Side-chain replacements in a minibinder against thioredoxin

The target was thioredoxin from Peptostreptococcus, with this sequence: MKLLVWNKENSIEDVIKKDKIVILEFGSEVCGACKSINYKLSNWIEEREGIVGYYIAVEDNMELAAELGIFSSPVVMVYVEEALTIREAGYFGLEQILKDILRYKNLLEDK

The starting design was an 83-residue minibinder: SLYREAYRYFQDFKVALYAIRKRTKNEEFKREIRRAQREYAGAPPEALMDAVVEIVRKHGIPNTEELLEIYEEFLEVIKKIRQ

Modelled complex:
Amino acid sequence: MKLLVWNKENSIEDVIKKDKIVILEFGSEVCGACKSINYKLSNWIEEREGIVGYYIAVEDNMELAAELGIFSSPVVMVYVEEALTIREAGYFGLEQILKDILRYKNLLEDK
Amino acid sequence: SLYREAYRYFQDFKVALYAIRKRTKNEEFKREIRRAQREYAGAPPEALMDAVVEIVRKHGIPNTEELLEIYEEFLEVIKKIRQ
């Protein structure tokens, strides 16, 4: 699976049902770190099943960003079984987030 | 730093909680946990953790030693931060 680009027909309610684990990356053109995060996240998702990701350009989705309280970028949100489980903004370690996602994924795959 | 350590304990707590939720058949416990997660969304970590531990004890959930140990470690770090 690869990182999908958010469009106006998408909604949080529908998107969080697309798979057991759904990752939302909010970014912008003025965000220096966002390109690196996008690249790493996209590659990481591509190697895995049961995970769907979306990139959301804040400048094109300002109403959604406001509704979610997103006032800066980057922001990463992770939904596990439709529940907002991880939310990181500003300074965060992407590698640690990815490790935590794998912990949830392993628990999902256990009986 | 102490702040990073506290944050790490909070993430470990949430994973341990998820493991408990997946294995338990206690539906009322699961509903109360989901309600707490919604209520304390955006609140400081200790608010959610306090609520979760109270719910765990109320329902007598078995095999919660790891969760409670992480909670105590988190509280020790917070105590050091506030000194």

The site on the target combined a helix, carrying Gln96, Asp100, Arg103, Tyr104, Leu107 and Leu108, with the strand residues Val80, Thr85 and Glu88 and the loop residue Glu81. It offered a hydrophobic patch bordered by charges, and the starting design lay against it with its first helix. Every structure and binding effect described here was predicted by computation, and none was measured. Each candidate was made from the best design so far and compared with it.

1. The first candidate combined K14Q and Y18W. The binder's Lys14 had donated a hydrogen bond to the backbone of the target's Thr85, while Tyr18 had rested on the target's Val80, Tyr104, Leu107 and Leu108 and hydrogen-bonded to Glu81. The pair underperformed badly in silico, and no reliable bound arrangement emerged. The larger indole may have fitted poorly, but the two replacements could not be judged separately here.

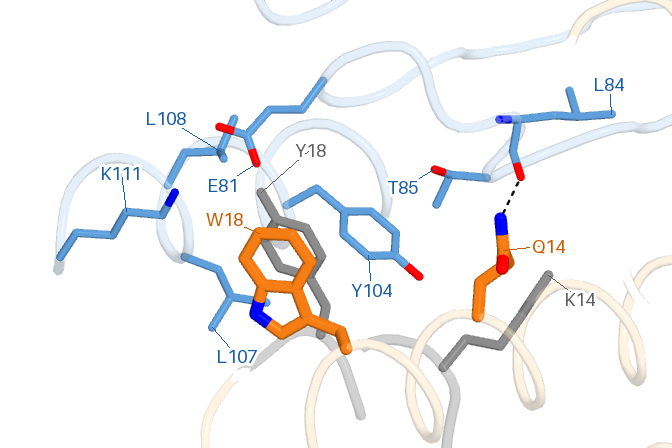
K14Q and Y18W near the target's Glu81, Thr85 and Tyr104, with old side chains in gray, new ones in orange and target residues in blue. Each close-up shows one of several predicted models, with close polar atoms joined by dashes; a bond that most other predictions lack is treated as absent in the text.

2. L75K changed a leucine in the binder's fourth helix that had no consistent contact with the target. The predicted effect was positive, and this became the best design so far. Lys75 made no consistent contact either, so the interface did not explain the gain. A lysine may simply have suited that part of the binder better.

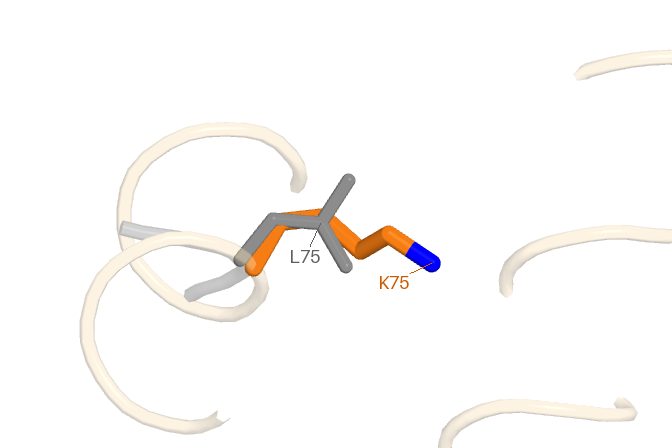
L75K, with no target residue close enough to be drawn.

3. V15T and A19P were applied together. The binder's Val15 had leaned on the target's Arg103 and Tyr104, and Ala19 on the target's Leu107. The combination was predicted to destabilize the complex severely, leaving its geometry uncertain. Threonine added polarity at a packing position, and proline lacks the amide hydrogen needed within a helix, so either could have been responsible.

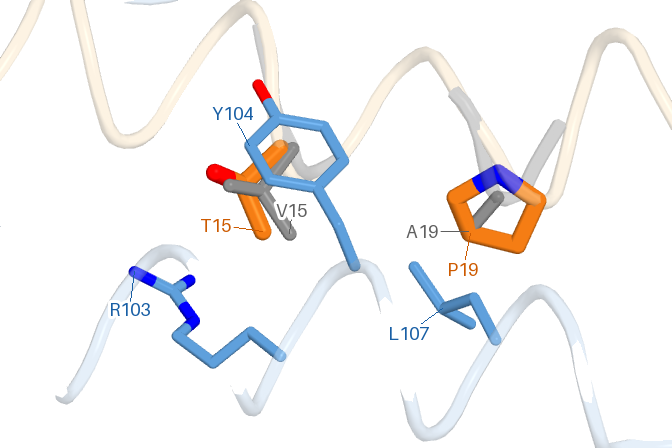
V15T and A19P beside the target's Arg103, Tyr104 and Leu107.

4. Q11F replaced a binder glutamine that only grazed the target's Thr85, Ile86 and Asp100. The candidate was expected to be a much weaker binder, and it could not be placed on the target with confidence. A rigid, nonpolar ring probably had trouble fitting into this partly polar space beside a carboxylate.

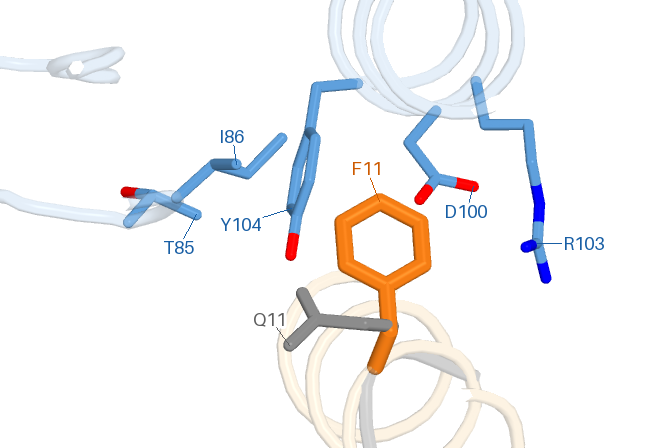
Q11F among the target's Thr85, Ile86 and Asp100.

5. A19L enlarged the binder alanine that sat against the target's Leu107. This replacement was expected to hurt considerably, and no dependable binding mode was found. Leucine against leucine is usually favorable chemistry, so the likely problem was space: the helix may have approached too closely here to admit a longer side chain.

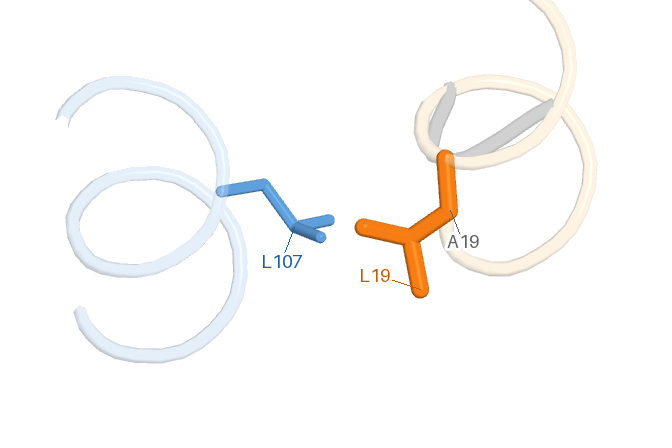
A19L next to the target's Leu107.

6. Y7F removed the hydroxyl from the binder's Tyr7, which had both lain against the target's Glu88 and hydrogen-bonded to it. The candidate underperformed in silico. Phe7 still touched Glu88, but the hydrogen bond was gone, which suggested that the hydroxyl had been useful in this pose.

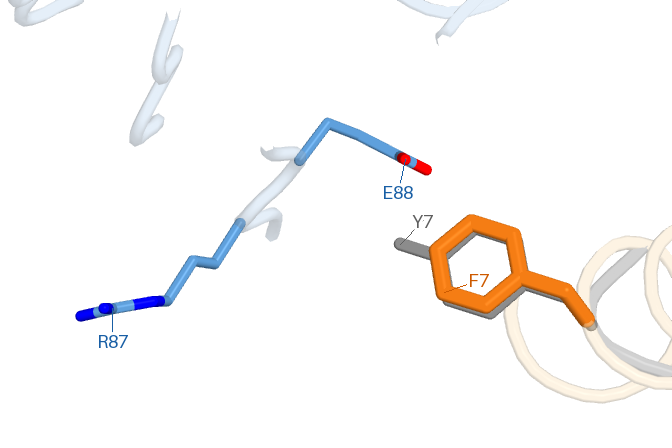
Y7F with the target's Arg87 and Glu88.

7. Y18W was next made alone, at the binder tyrosine that covered the target's Val80, Tyr104, Leu107 and Leu108 and reached Glu81. The predicted effect was strongly negative, with no trustworthy pose. This replacement could therefore have accounted for the result of candidate 1 without K14Q. Tryptophan is wider than tyrosine and places its hydrogen-bond donor differently, so it probably could not reproduce the same fit.

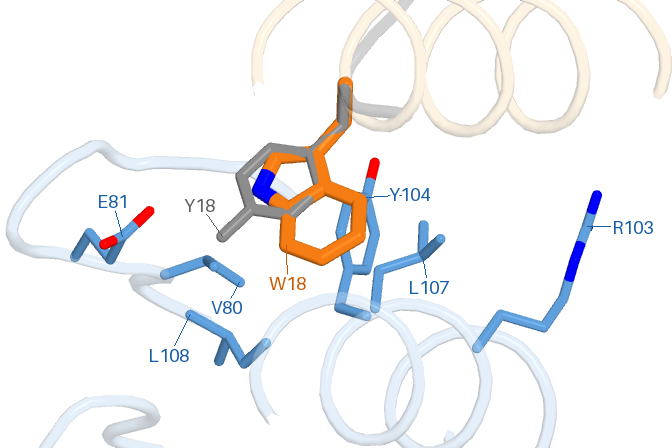
Y18W against the target's Val80, Glu81, Tyr104, Leu107 and Leu108.

8. V15T was also made alone, changing the binder valine that touched the target's Arg103 and Tyr104. It was predicted to destabilize the complex greatly, and the binder found no well-defined position. Threonine has nearly the shape of valine, with a hydroxyl in place of one methyl. The likely cost was burying that polar group where a hydrocarbon had fitted.

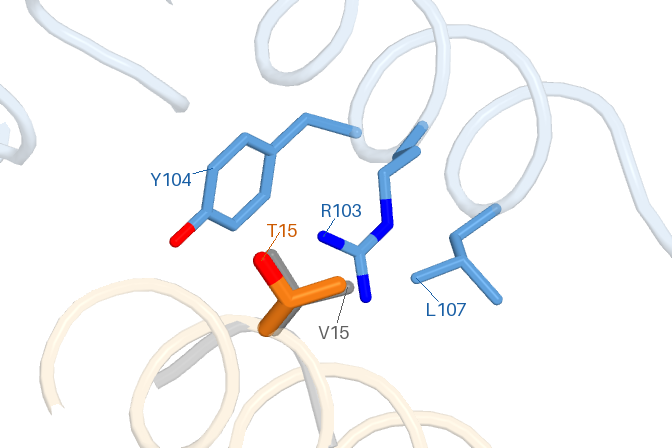
V15T facing the target's Arg103, Tyr104 and Leu107.

9. This candidate paired Q11E with A19S. The binder's Gln11 had lightly brushed the target's Thr85, Ile86 and Asp100, and Ala19 had met the target's Leu107. It underperformed by a wide margin in silico and gave no credible complex. Glutamate may have been repelled by Asp100, and serine may have been too polar for Leu107, but neither was tested alone.

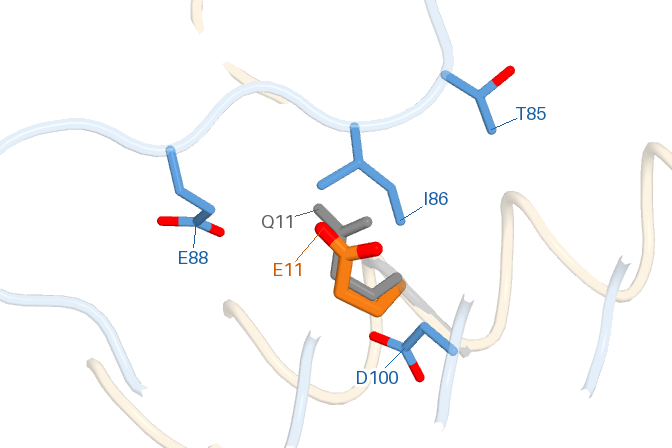
Q11E near the target's Thr85, Ile86, Glu88 and Asp100.

10. R8E and V15Y came together. The binder's Arg8 had touched the target's Gln96 and formed a salt bridge with Asp100, while lying near the like-charged Arg103. Val15 had rested on the target's Arg103 and Tyr104. A much weaker binder was expected, and its placement was unresolved. Reversing the charge opposite Asp100 and crowding a ring into the valine's space were both plausible causes.

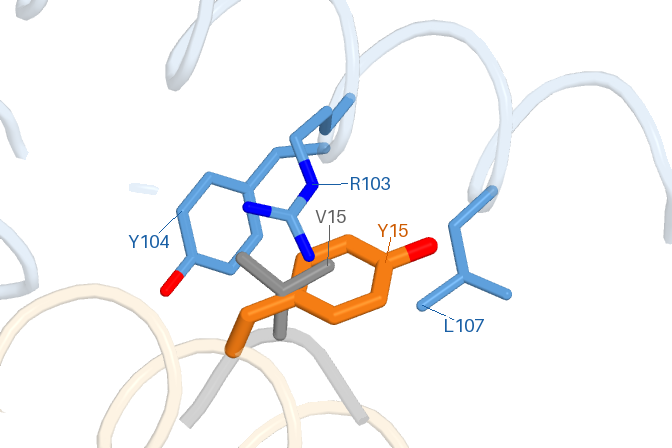
V15Y beside the target's Arg103, Tyr104 and Leu107.

11. K14L and Y18R changed the binder lysine that bonded to the backbone of the target's Thr85 and the tyrosine that spanned the hydrophobic patch. Together they were expected to hurt a great deal, and no convincing pose remained. Leucine has no side-chain donor, and arginine would have brought a charge onto the target's leucines, though their separate contributions were unknown.

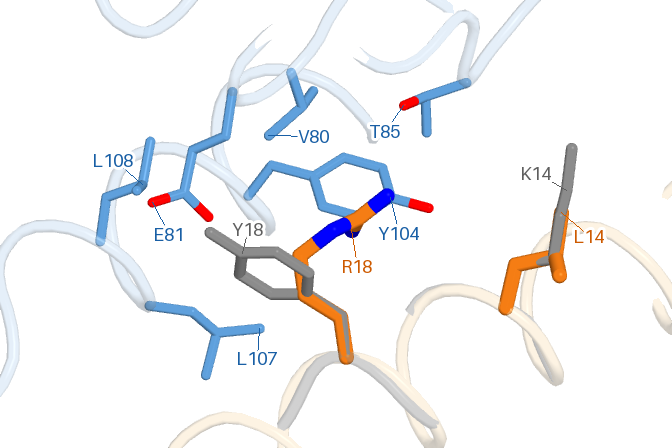
K14L and Y18R near the target's Val80, Glu81, Thr85 and Leu108.

12. Y18E put an acid in place of the binder ring that covered the hydrophobic patch and bonded to the target's Glu81. The predicted effect was large and negative, again without a reliable structure. Glutamate offered little nonpolar surface and would probably have repelled Glu81. Taken with the tryptophan and arginine candidates, this suggested that the position needed both the shape of tyrosine and its neutral hydroxyl.

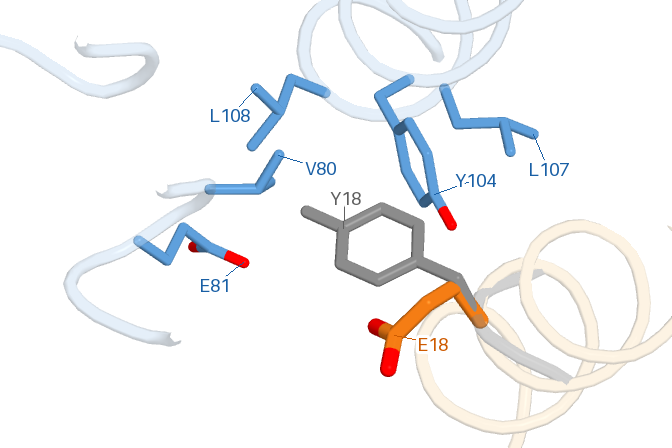
Y18E with the target's Val80, Glu81, Tyr104, Leu107 and Leu108.

13. A19S returned, this time with K22R. The binder's Ala19 had contacted the target's Leu107, and Lys22 had formed a salt bridge with the target's Glu81. The candidate underperformed heavily in silico, and its docking was uncertain. Since arginine preserved the charge and serine also appeared in candidate 9, suspicion fell on a hydroxyl next to Leu107, although that remained an inference.

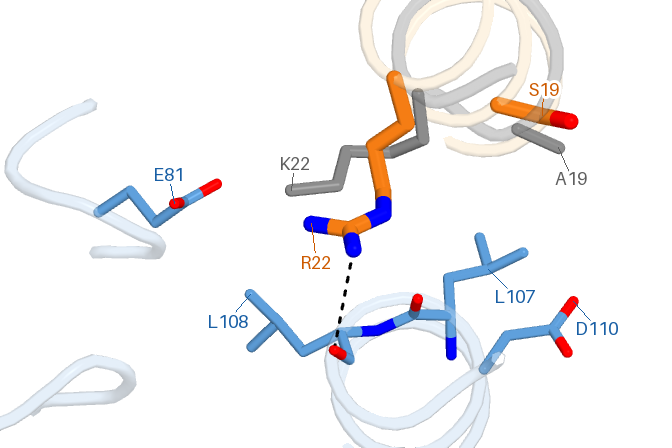
A19S and K22R near the target's Glu81, Leu107 and Leu108.

14. Q11R placed a long, basic side chain where the binder's glutamine had scarcely reached the target's Thr85, Ile86 and Asp100. It was predicted to destabilize the complex. The pose shifted, and Arg11 lay on the target's Thr85 and Ile86, with a salt bridge to Asp100 and a hydrogen bond to Tyr104. The binder's Arg4 gained a salt bridge to the target's Glu88, and Val15 reached the target's Val80 and Leu107. However, the binder's Tyr7 lost Glu88 and Arg8 lost its bridge to Asp100. The flexible arginine apparently found room that phenylalanine had not, but may have displaced Arg8 from their shared partner.

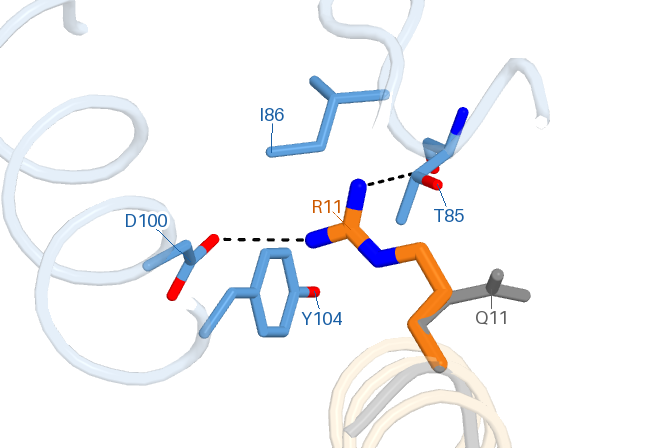
Q11R among the target's Thr85, Ile86, Asp100 and Tyr104.

15. D12T was combined with E66D. The binder's Asp12 had formed a salt bridge with the target's Arg103, while Glu66, in the fourth helix, had no lasting target contact. This candidate was expected to be a much stronger binder and became the best design so far, retaining L75K. In a shifted pose, Thr12 nestled against the target's Arg103 and Tyr104, and Asp66 touched the target's Leu107 and formed a salt bridge with Lys111. The binder's Arg4 took over the target's Glu88 from Tyr7, Gln11 hydrogen-bonded to the backbone of the target's Thr85, and Val15 reached the target's Val80. The binder's Arg8 also escaped the nearby positive charge of the target's Arg103. The gain probably reflected this whole rearrangement, and neither replacement could be credited alone.

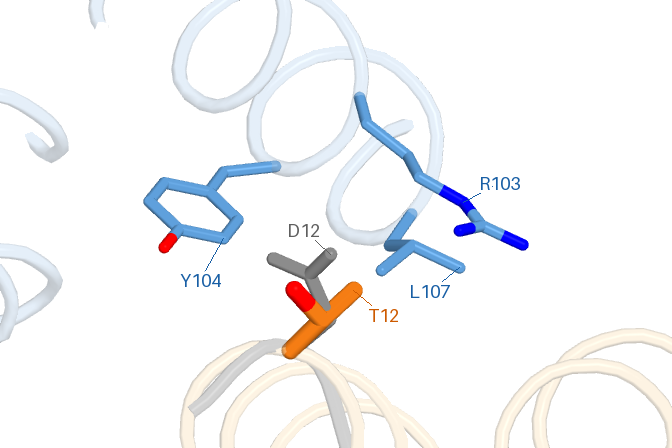
D12T facing the target's Arg103, Tyr104 and Leu107.

16. R4A and I70L altered the binder arginine now paired with the target's Glu88 and the fourth-helix isoleucine resting on the target's Arg103 and Leu107. The pair was expected to hurt substantially. Ala4 made no stable contact, and Leu70 only skimmed Arg103. The binder's Asp66 gained a salt bridge to Arg103, but Thr12 and Glu73 lost their hold on that residue, and Arg8 lost its bridge to the target's Asp100. Both helices seemed to have loosened, with the share of each replacement unclear.

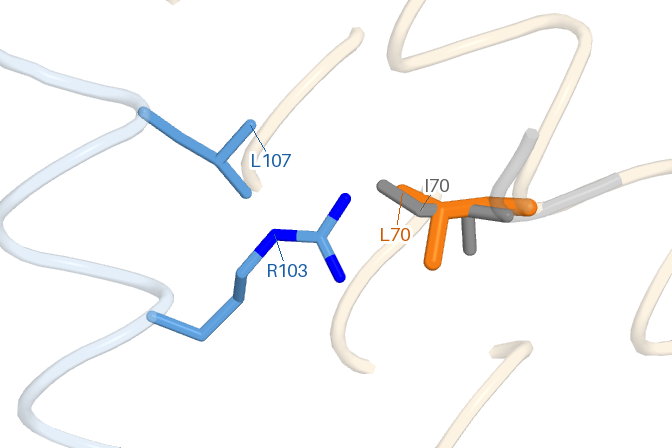
I70L beside the target's Arg103 and Leu107.

17. T12L replaced the binder threonine lying against the target's Arg103 and Tyr104. The predicted effect was negative. Leu12 touched the same residues, so the contacts did not explain the difference. A compact, partly polar side chain may have suited this spot better than a larger hydrocarbon.

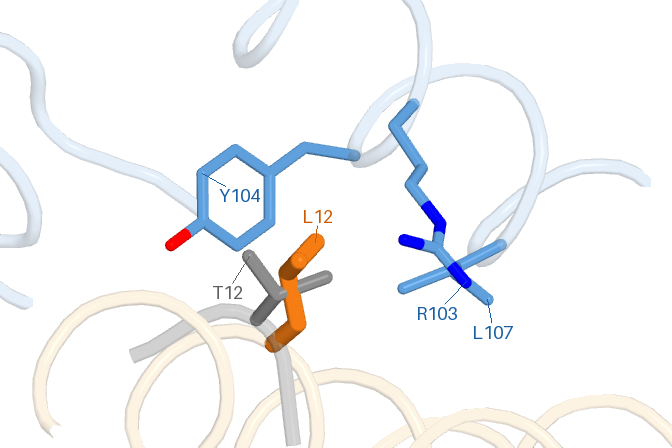
T12L with the target's Arg103, Tyr104 and Leu107.

18. R4K was paired with D66V. The binder's Arg4 had bridged to the target's Glu88, and Asp66 had touched the target's Leu107 while pairing with Lys111. The candidate underperformed markedly in silico. Lys4 kept the salt bridge and Val66 still met Leu107, but the link to Lys111 disappeared. That loss was the most visible explanation, although lysine may also have been a poorer partner for Glu88.

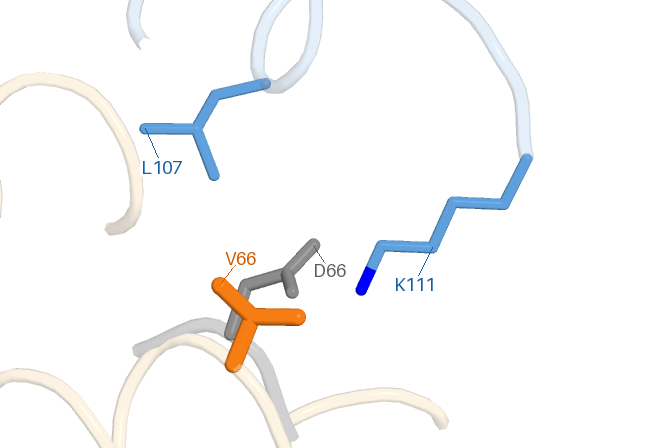
D66V near the target's Leu107 and Lys111.

The best design overall was candidate 15, which carried L75K, D12T and E66D. It far outperformed the starting design in silico, and its interface was predicted with confidence. Its sequence was: SLYREAYRYFQTFKVALYAIRKRTKNEEFKREIRRAQREYAGAPPEALMDAVVEIVRKHGIPNTEDLLEIYEEFKEVIKKIRQ

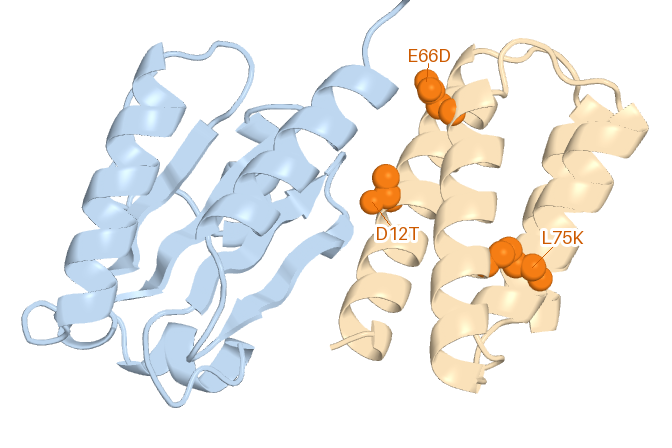
The whole final complex, with the target in pale blue, the binder in pale orange and the side chains that differ from the start as orange spheres.

For this target, the predictions favored a closely fitted nonpolar center. The binder's Val15 covered the target's Val80, Tyr104, Leu107 and Leu108, with Ala16 and Ile70 also against Leu107. The binder's Tyr18 supplied a ring for the target's Leu108 and a hydroxyl for Glu81. Compact threonine was preferred to leucine at binder position 12, against the target's Arg103 and Tyr104. Neutral glutamine suited position 11, where it bonded to the backbone of the target's Thr85.

Around that center, the predictions favored complementary charges. The binder's Arg4 and Arg8 met the target's Glu88 and Asp100, while Asp66 and Glu73 on the fourth helix met the target's Lys111 and Arg103. Lysine was preferred to leucine at binder position 75, away from the interface.

The clearest things to avoid, all judged in the earlier pose, were a polar group at binder position 15, tryptophan or an acid at 18, and added bulk at 11 or 19. Candidates that removed a salt bridge without gaining new packing also scored poorly, though each carried a second replacement. An added salt bridge was no guarantee of a predicted gain when existing contacts were given up for it.